User: The target is small ribosomal subunit protein bS16 from Elusimicrobiota: MAVVIRLQRVGKKSQPQYRVVAIEKSAAVGKEAKEVLGQYHPCNPNVAEQVKLNMPRVEYWMKVGAKPSETVASLIKKASAK

The starting minibinder is: SNEEILETIEIILKMELEELRDFLDGMADRMEKHAPDNEKARELVKKIRKIVKKNSPLSEEDKDIVREAYTLFNKIIKEAKEREKRLNQ

Modelled complex:
């Protein structure tokens, strides 16, 4: 089974907040992730505080073949530039 | 800065359609809550709700609307947080 790195919605209605998770590609919505790799808060007006990633764990999962979604790939790129 | 905000919205625009619609509805809800008397915000919320209702990939015109709305949203939320700080002092 393939592992992907994608966003998982966790905030209240009208408060979009996300975890960045490593999870099986076929997992149902809300299924337990293999690992939580970070948080994404696009509604936070402080851009520097919008994304938090555990980069060593992100890099591990990608090394073993996990594919990030297009959005997550952009978050990783932004976090790596810092 | 405005450049960082614009960079951030480009990341949001890469979301899957269902995720993007969910984000846009939440943003519109918060704009209405925090700036009910802001005429520009009301105008942008109407356009955003129309985009969400279409439930189809965004046109380039739709994306420009989202960029404008997100920029104003960021300002509205920043001002709302500053007001809450002053009221709690």
């Amino acid at each position: 089974m393939a592992v992907v790195i994608r966003l998982q919605r966790v905030g209240k209605k009208s408060q979009p907040q996300y975890r960045v998770v490593a999870i099986e590609k076929s997992a149902a919505v809300g299924k337990e992730a293999k690992e939580v790799l970070g948080q994404y808060h696009p509604c936070n007006p402080n851009v520097a505080e919008q994304v938090k990633l555990n980069m060593p764990r992100v890099e591990y999962w990608m090394k073993v073949g996990a594919k990030p979604s297009e959005t997550v790939a952009s978050l990783i790129k932004k976090a790596s530039a810092k | 800065s405005n450049e960082e905000i614009l960079e951030t919205i480009e990341i949001i625009l890469k979301m899957e359609l269902e995720e993007l619609r969910d984000f846009l509805d939440g943003m519109a809800d918060r704009m209405e809550k925090h700036a009910p008397d802001n005429e520009k915000a009301r105008e942008l919320v109407k356009k955003i709700r129309k985009i969400v209702k279409k439930n189809s990939p965004l046109s380039e015109e739709d994306k420009d609307i989202v960029r404008e709305a997100y920029t104003l949203f960021n300002k509205i939320i920043k001002e709302a947080k500053e007001r809450e700080k002053r009221l709690n002092q």

All structures and binding changes here are computed predictions, not measurements.

Suppose the binder's isoleucine 77 changes to methionine. Is it predicted to bind more poorly?

Model: No, it is predicted to bind better, and this mutant becomes the working design. Both side chains, on helix 4, rest against the target's Pro45, while binder Phe23 loses its contact with target Cys43. Flexible methionine may fit the proline ring better, but the contacts alone do not explain the gain.

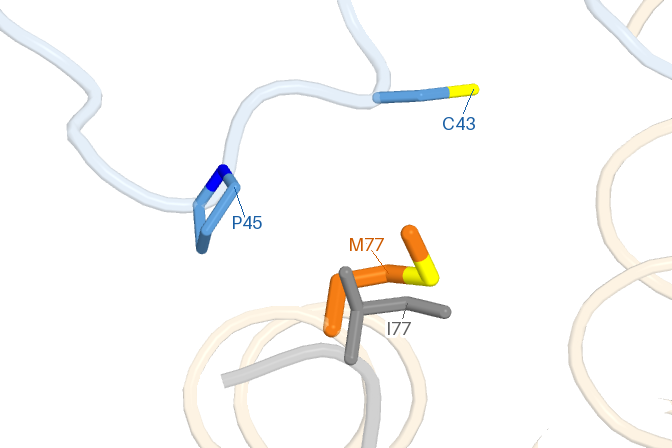
Isoleucine 77 to methionine beside target Cys43 and Pro45, with the old side chain gray, the new one orange and target residues blue. Only one of the repeated predictions is pictured each time, with dashes for its possible hydrogen bonds; the discussion ignores those that don't recur across predictions.

User: Is isoleucine 12 to valine, with serine 59 to threonine, predicted to improve on the working design?

Model: No, it is a predicted step backward. Ile12, on helix 1, sits against the target's Pro42, whereas the shorter valine only grazes that residue and Tyr40. Binder position 59, in a loop, has no lasting target contact either way.

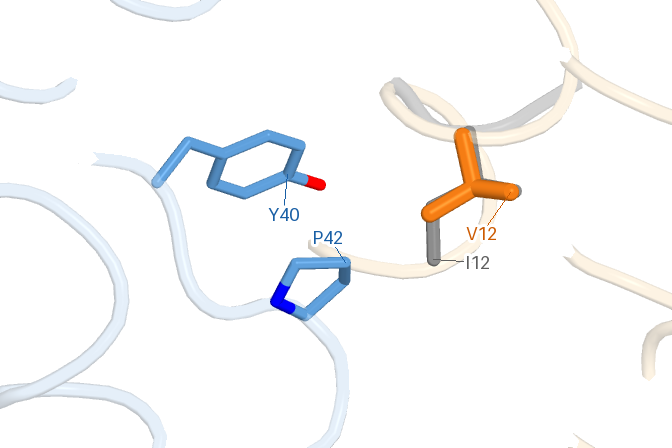
Isoleucine 12 to valine, near target Tyr40 and Pro42.

User: Is the effect of isoleucine 12 to valine alone on predicted affinity positive, negative or null?

Model: Negative. The contact with target Pro42 fades again, so this substitution is harmful without any change at position 59. Isoleucine's extra carbon seems necessary to reach the proline.

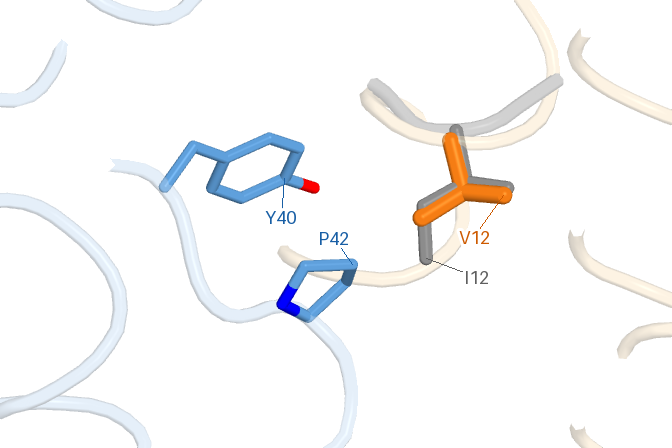
Isoleucine 12 to valine on its own, with target Tyr40 and Pro42.

User: Would glutamate 4 to arginine make a poorer binder?

Model: Yes, a poorer one by prediction. Glu4, early in helix 1, lies against the target's Val47, which arginine hardly reaches. Looser packing may be responsible, though the charge reversal could also matter.

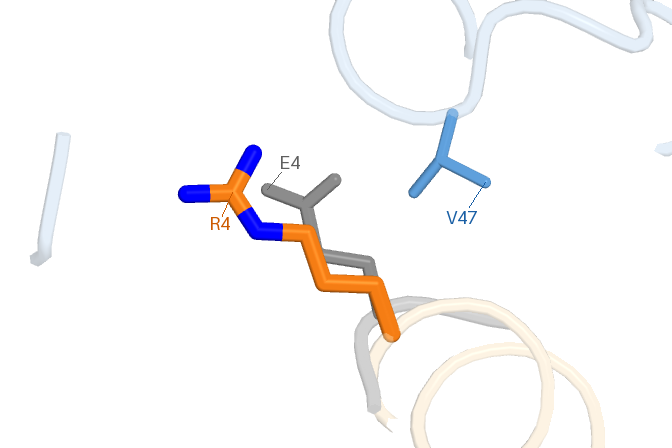
Glutamate 4 to arginine, beside target Val47.

User: Does isoleucine 5 to leucine, with phenylalanine 23 to tryptophan, improve on the working design?

Model: No, predicted binding takes a large step backward. Ile5 only brushes the target's Val47, while Phe23, on helix 2, nestles against target Pro16 and Pro42. The mutant cannot be placed reliably on the target, so its contacts are unknown. Tryptophan may be too bulky, but neither substitution is tested alone.

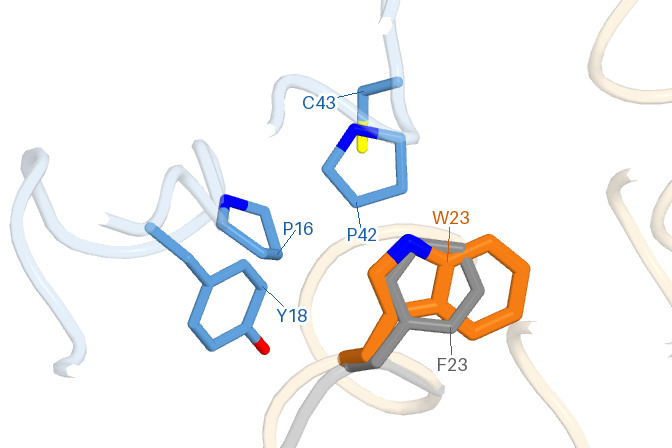
Phenylalanine 23 to tryptophan, among target Pro16, Tyr18, Pro42 and Cys43.

User: What effect does methionine 15 to serine have on affinity?

Model: A strongly negative one is predicted. Met15, in the loop after helix 1, leans on the target's Tyr18 and makes a backbone hydrogen bond to target Thr71. Serine keeps only a faint touch on Thr71, and binder Lys14 loses its hold on target Glu70, Thr71 and Ser74. New contacts from binder Thr8 and Glu19 do not compensate, suggesting that the long nonpolar side chain anchors this stretch.

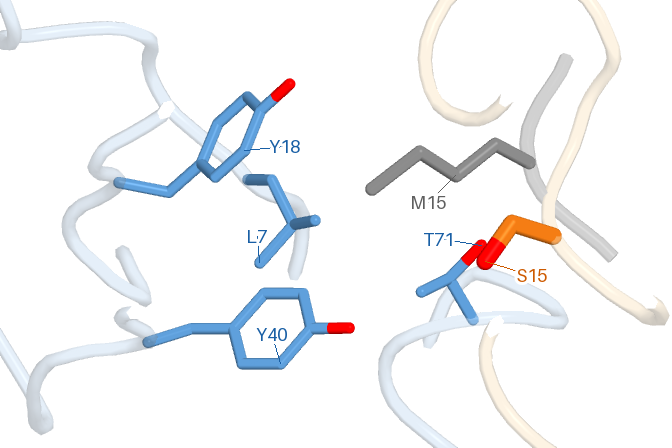
Methionine 15 to serine, with target Leu7, Tyr18, Tyr40 and Thr71.

User: Suppose isoleucine 11 goes to leucine and aspartate 22 to glycine. Is the binder poorer?

Model: Yes, far poorer in the prediction. On helix 1, Ile11 meets the target's Ser74, Leu75 and Lys78, but leucine keeps only Ser74. On helix 2, glycine gives up Asp22's salt bridge to target Arg9 and may also loosen the helix. Binder Thr8 gains a hydrogen bond while Asp29 loses one. Either substitution could account for the drop.

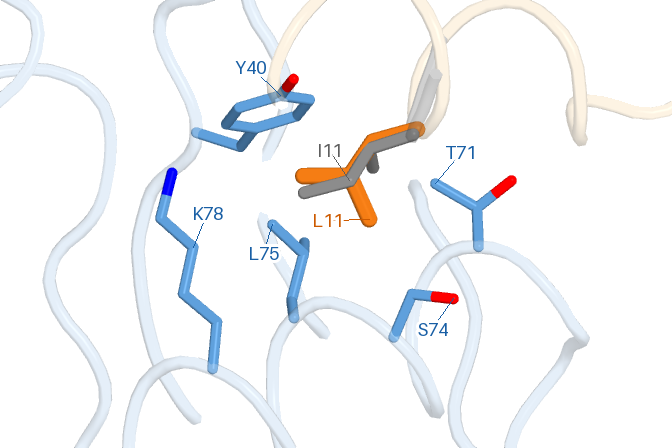
Isoleucine 11 to leucine, facing target Ser74, Leu75 and Lys78.

User: Is glutamate 7 to valine, with lysine 14 to arginine, an improvement?

Model: No, predicted binding declines. Valine loses Glu7's marginal contact with the target's Lys78. Arginine, at the end of helix 1, retains lysine's contacts with target Glu70, Thr71 and Ser74 and adds a salt bridge to Glu70, while binder Arg30 leaves target Ser14. The cause is unclear, but an added salt bridge evidently does not guarantee a gain.

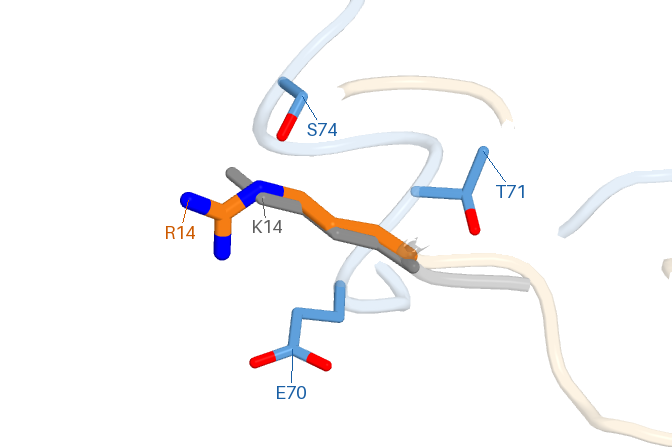
Lysine 14 to arginine, beside target Glu70, Thr71 and Ser74.

User: Is the effect of isoleucine 12 to tyrosine, with methionine 77 to aspartate, positive, negative or null?

Model: Strongly negative for predicted affinity. Ile12 and Met77 cover the target's Pro42 and Pro45 respectively, and the mutant has no dependable bound arrangement. Tyrosine may crowd one proline, and charged aspartate may suit the other's nonpolar ring poorly, but their effects cannot be separated.

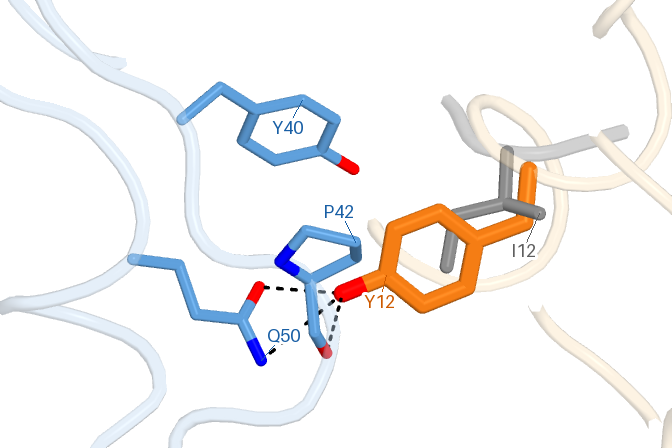
Isoleucine 12 to tyrosine, near target Tyr40, Pro42 and Gln50.

User: Would phenylalanine 23 to isoleucine weaken binding?

Model: Yes, it is predicted to weaken it greatly. Isoleucine still touches the target's Pro16 and Pro42, but the surroundings shift. Binder Met15 and Asp22 gain contacts, while binder Lys14 lets go of target Glu70, Thr71 and Ser74. The flat ring may seat the binder in a way that a branched side chain cannot.

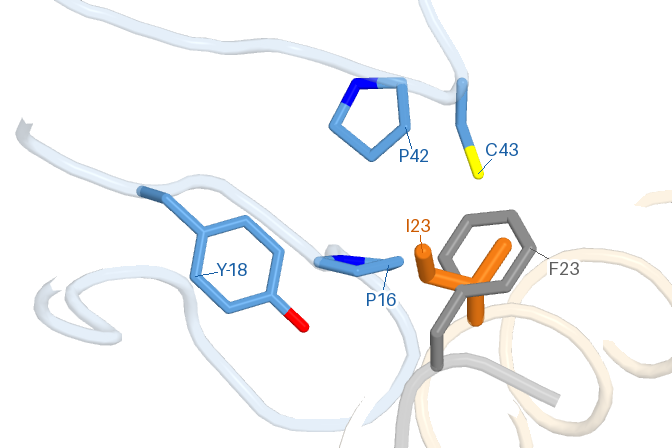
Phenylalanine 23 to isoleucine, among target Pro16, Tyr18, Pro42 and Cys43.

User: Does isoleucine 9 to valine, with asparagine 74 to histidine, beat the working design?

Model: No, the two are predicted to be roughly equal. Position 9 makes no regular target contact with either side chain. On helix 4, histidine does what Asn74 does, lying against the target's Pro45 and hydrogen bonding to its backbone. Binder Glu4 and Lys78 lose contact with target Val47 and Pro45 respectively, at no evident net cost. The working design still carries only the Met77 substitution.

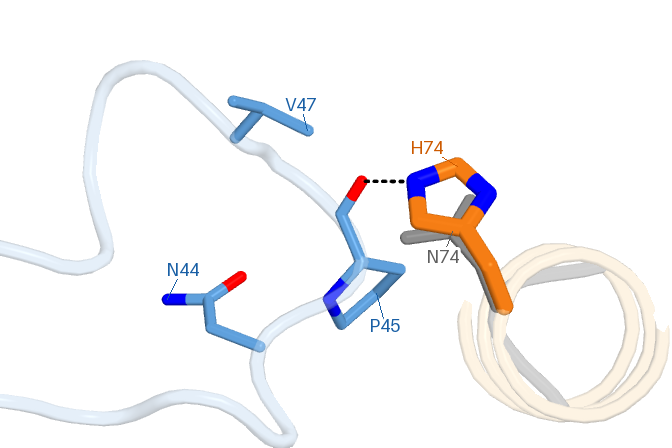
Asparagine 74 to histidine, with target Asn44, Pro45 and Val47.

User: How does lysine 14 to tyrosine, with phenylalanine 73 to isoleucine, affect affinity?

Model: The predicted effect is strongly negative. Lys14 lies along the target's Glu70 and hydrogen bonds to Ser74 and, through the backbone, Thr71. Binder Phe73, on helix 4, touches target Cys43. No trustworthy complex emerges for the mutant, so contacts cannot show which substitution does the damage.

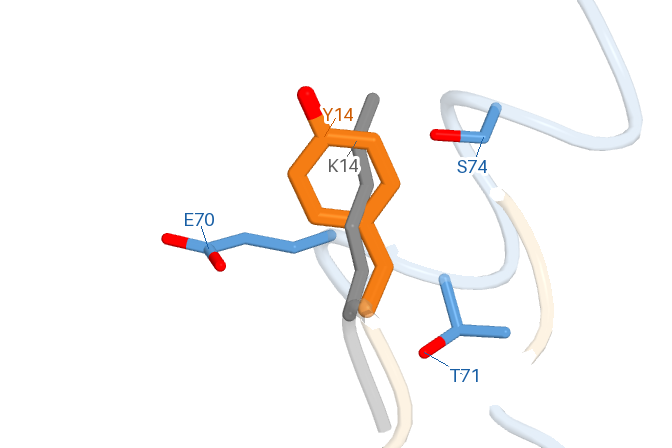
Lysine 14 to tyrosine, beside target Glu70, Thr71 and Ser74.

User: Suppose arginine 30 goes to glutamine and phenylalanine 73 to asparagine. Is the binder poorer?

Model: No, it is predicted to be better, and both substitutions join Met77 in the working design. On helix 2, Arg30 rests against the target's Ser14, whereas glutamine hydrogen bonds to its backbone. Asn73 largely withdraws from target Cys43, and binder Phe23 regains that contact. Binder Asp29 loses its hydrogen bond to Ser14, but both it and Asp25 form salt bridges with target Lys13. Removing arginine's positive charge may help that lysine approach, though neither substitution can be credited alone.

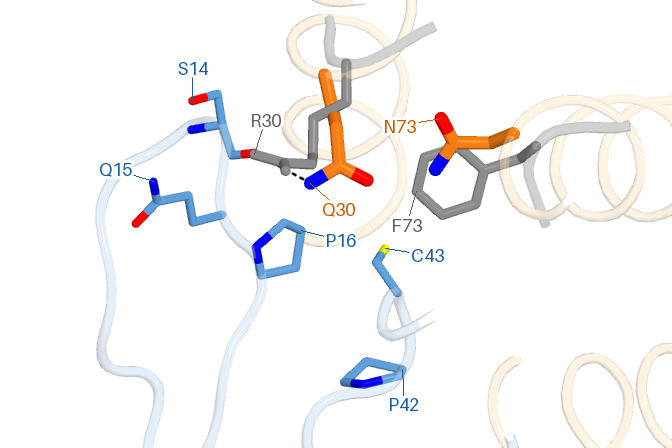
Arginine 30 to glutamine and phenylalanine 73 to asparagine, with target Ser14, Gln15, Pro16, Pro42 and Cys43.

User: Is methionine 77 to tryptophan an improvement on this working design?

Model: No, it is a predicted step backward. Tryptophan still meets the target's Pro45, and binder Gln30 gains contact with target Cys43, but binder Lys81 loses its salt bridge to target Glu49. The large rigid ring may disturb how this part of helix 4 sits.

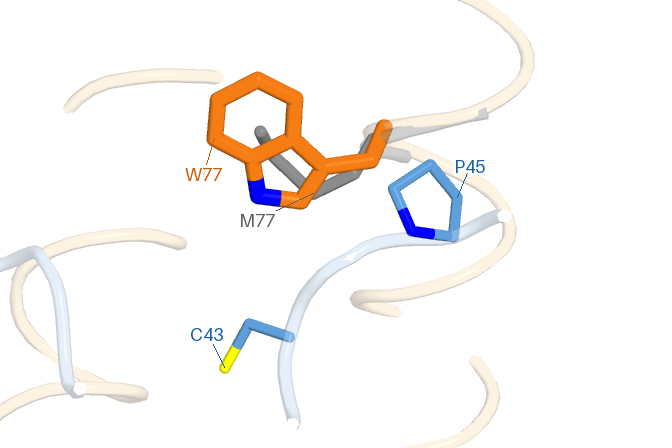
Methionine 77 to tryptophan, beside target Cys43 and Pro45.

User: Is methionine 15 to glutamine, with aspartate 22 to tyrosine, positive, negative or null for affinity?

Model: Strongly negative, as computed. Glutamine touches the target's Thr71 but lacks methionine's backbone hydrogen bond there and its contact with target Tyr18. Tyrosine spreads over target Arg9, Pro16 and Tyr18 at the price of the Arg9 salt bridge. Binder Thr8 and Ile12 gain packing, but the bridges to target Lys13 vanish, as does binder Lys14's contact with target Glu70. Extra packing seems a poor exchange for these interactions, though each substitution's share is unknown.

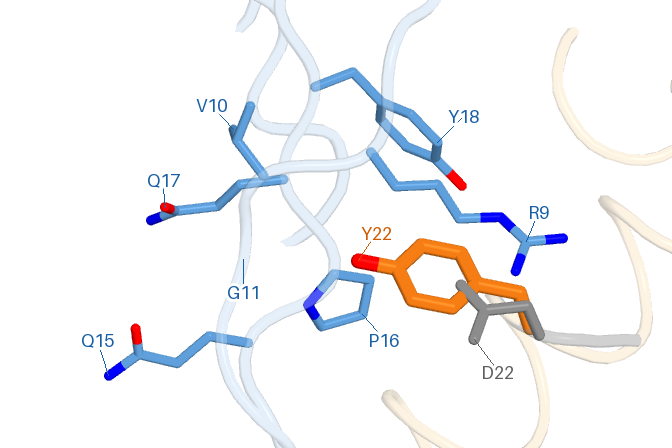
Aspartate 22 to tyrosine, near target Arg9, Pro16 and Tyr18.

User: Would phenylalanine 23 to tyrosine make a poorer binder?

Model: Yes, a much poorer one is predicted. The ring keeps its contacts with the target's Pro16, Pro42 and Cys43. Binder Gln30 picks up Cys43, and binder Asp25 loses its bridge to target Lys13. These modest shifts hardly explain so large a drop, but burying a polar hydroxyl in a mostly nonpolar site may be costly.

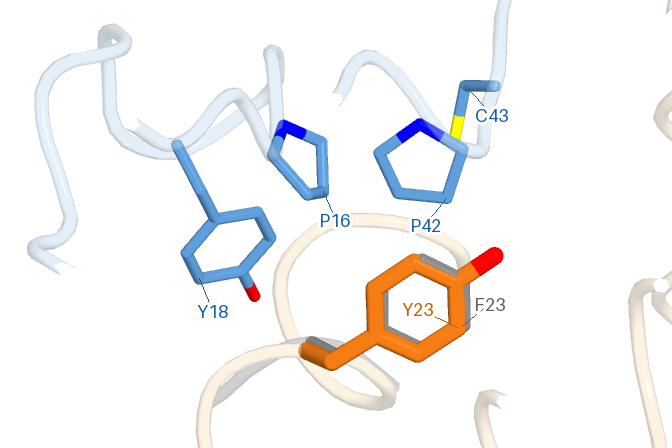
Phenylalanine 23 to tyrosine, among target Pro16, Tyr18, Pro42 and Cys43.

User: Which design is best overall, and what does this target want from a binder?

Model: The best combines arginine 30 to glutamine, phenylalanine 73 to asparagine and isoleucine 77 to methionine. It is predicted to bind far better than the start, with a confidently modelled interface.

Its sequence is: SNEEILETIEIILKMELEELRDFLDGMADQMEKHAPDNEKARELVKKIRKIVKKNSPLSEEDKDIVREAYTLNNKIMKEAKEREKRLNQ

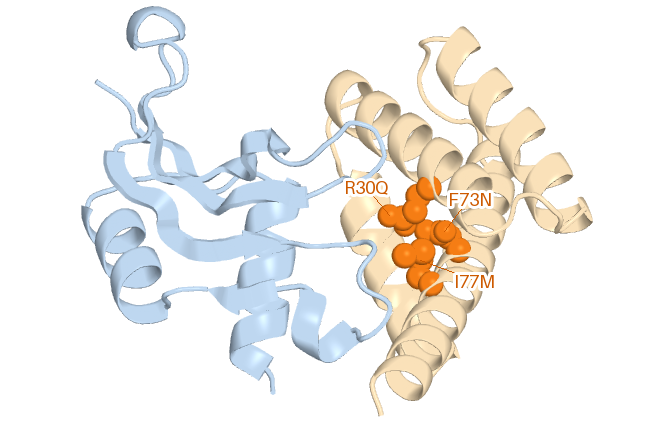
The final complex, with the target pale blue, the binder pale orange and side chains that differ from the start as orange spheres.

The predictions favor closely fitted nonpolar side chains over the target's prolines: phenylalanine at binder position 23 for Pro16 and Pro42, isoleucine at 12 for Pro42, and methionine at 77 for Pro45. They also favor Met15 against target Tyr18, Glu4 by target Val47 and, less certainly, Ile11 against target Ser74 and Leu75.

Around that core they favor polar partners, although this evidence comes from paired substitutions and modelled contacts. Binder Asp22 pairs with target Arg9, Asp25 and Asp29 with target Lys13, and Lys81 with target Glu49. Binder Lys14 hydrogen bonds to target Ser74, while binder Gln30, Tyr70 and Asn74 bond to the target's loop backbones. Gln30 is favored together with Asn73, and histidine appears tolerated at 74.

The predictions argue against shortening binder residues 12 or 15, putting arginine at 4 or tryptophan at 77, and replacing Phe23 even with something as similar as tyrosine. Both mutants that remove Asp22 also fare very badly, though each carries a second substitution.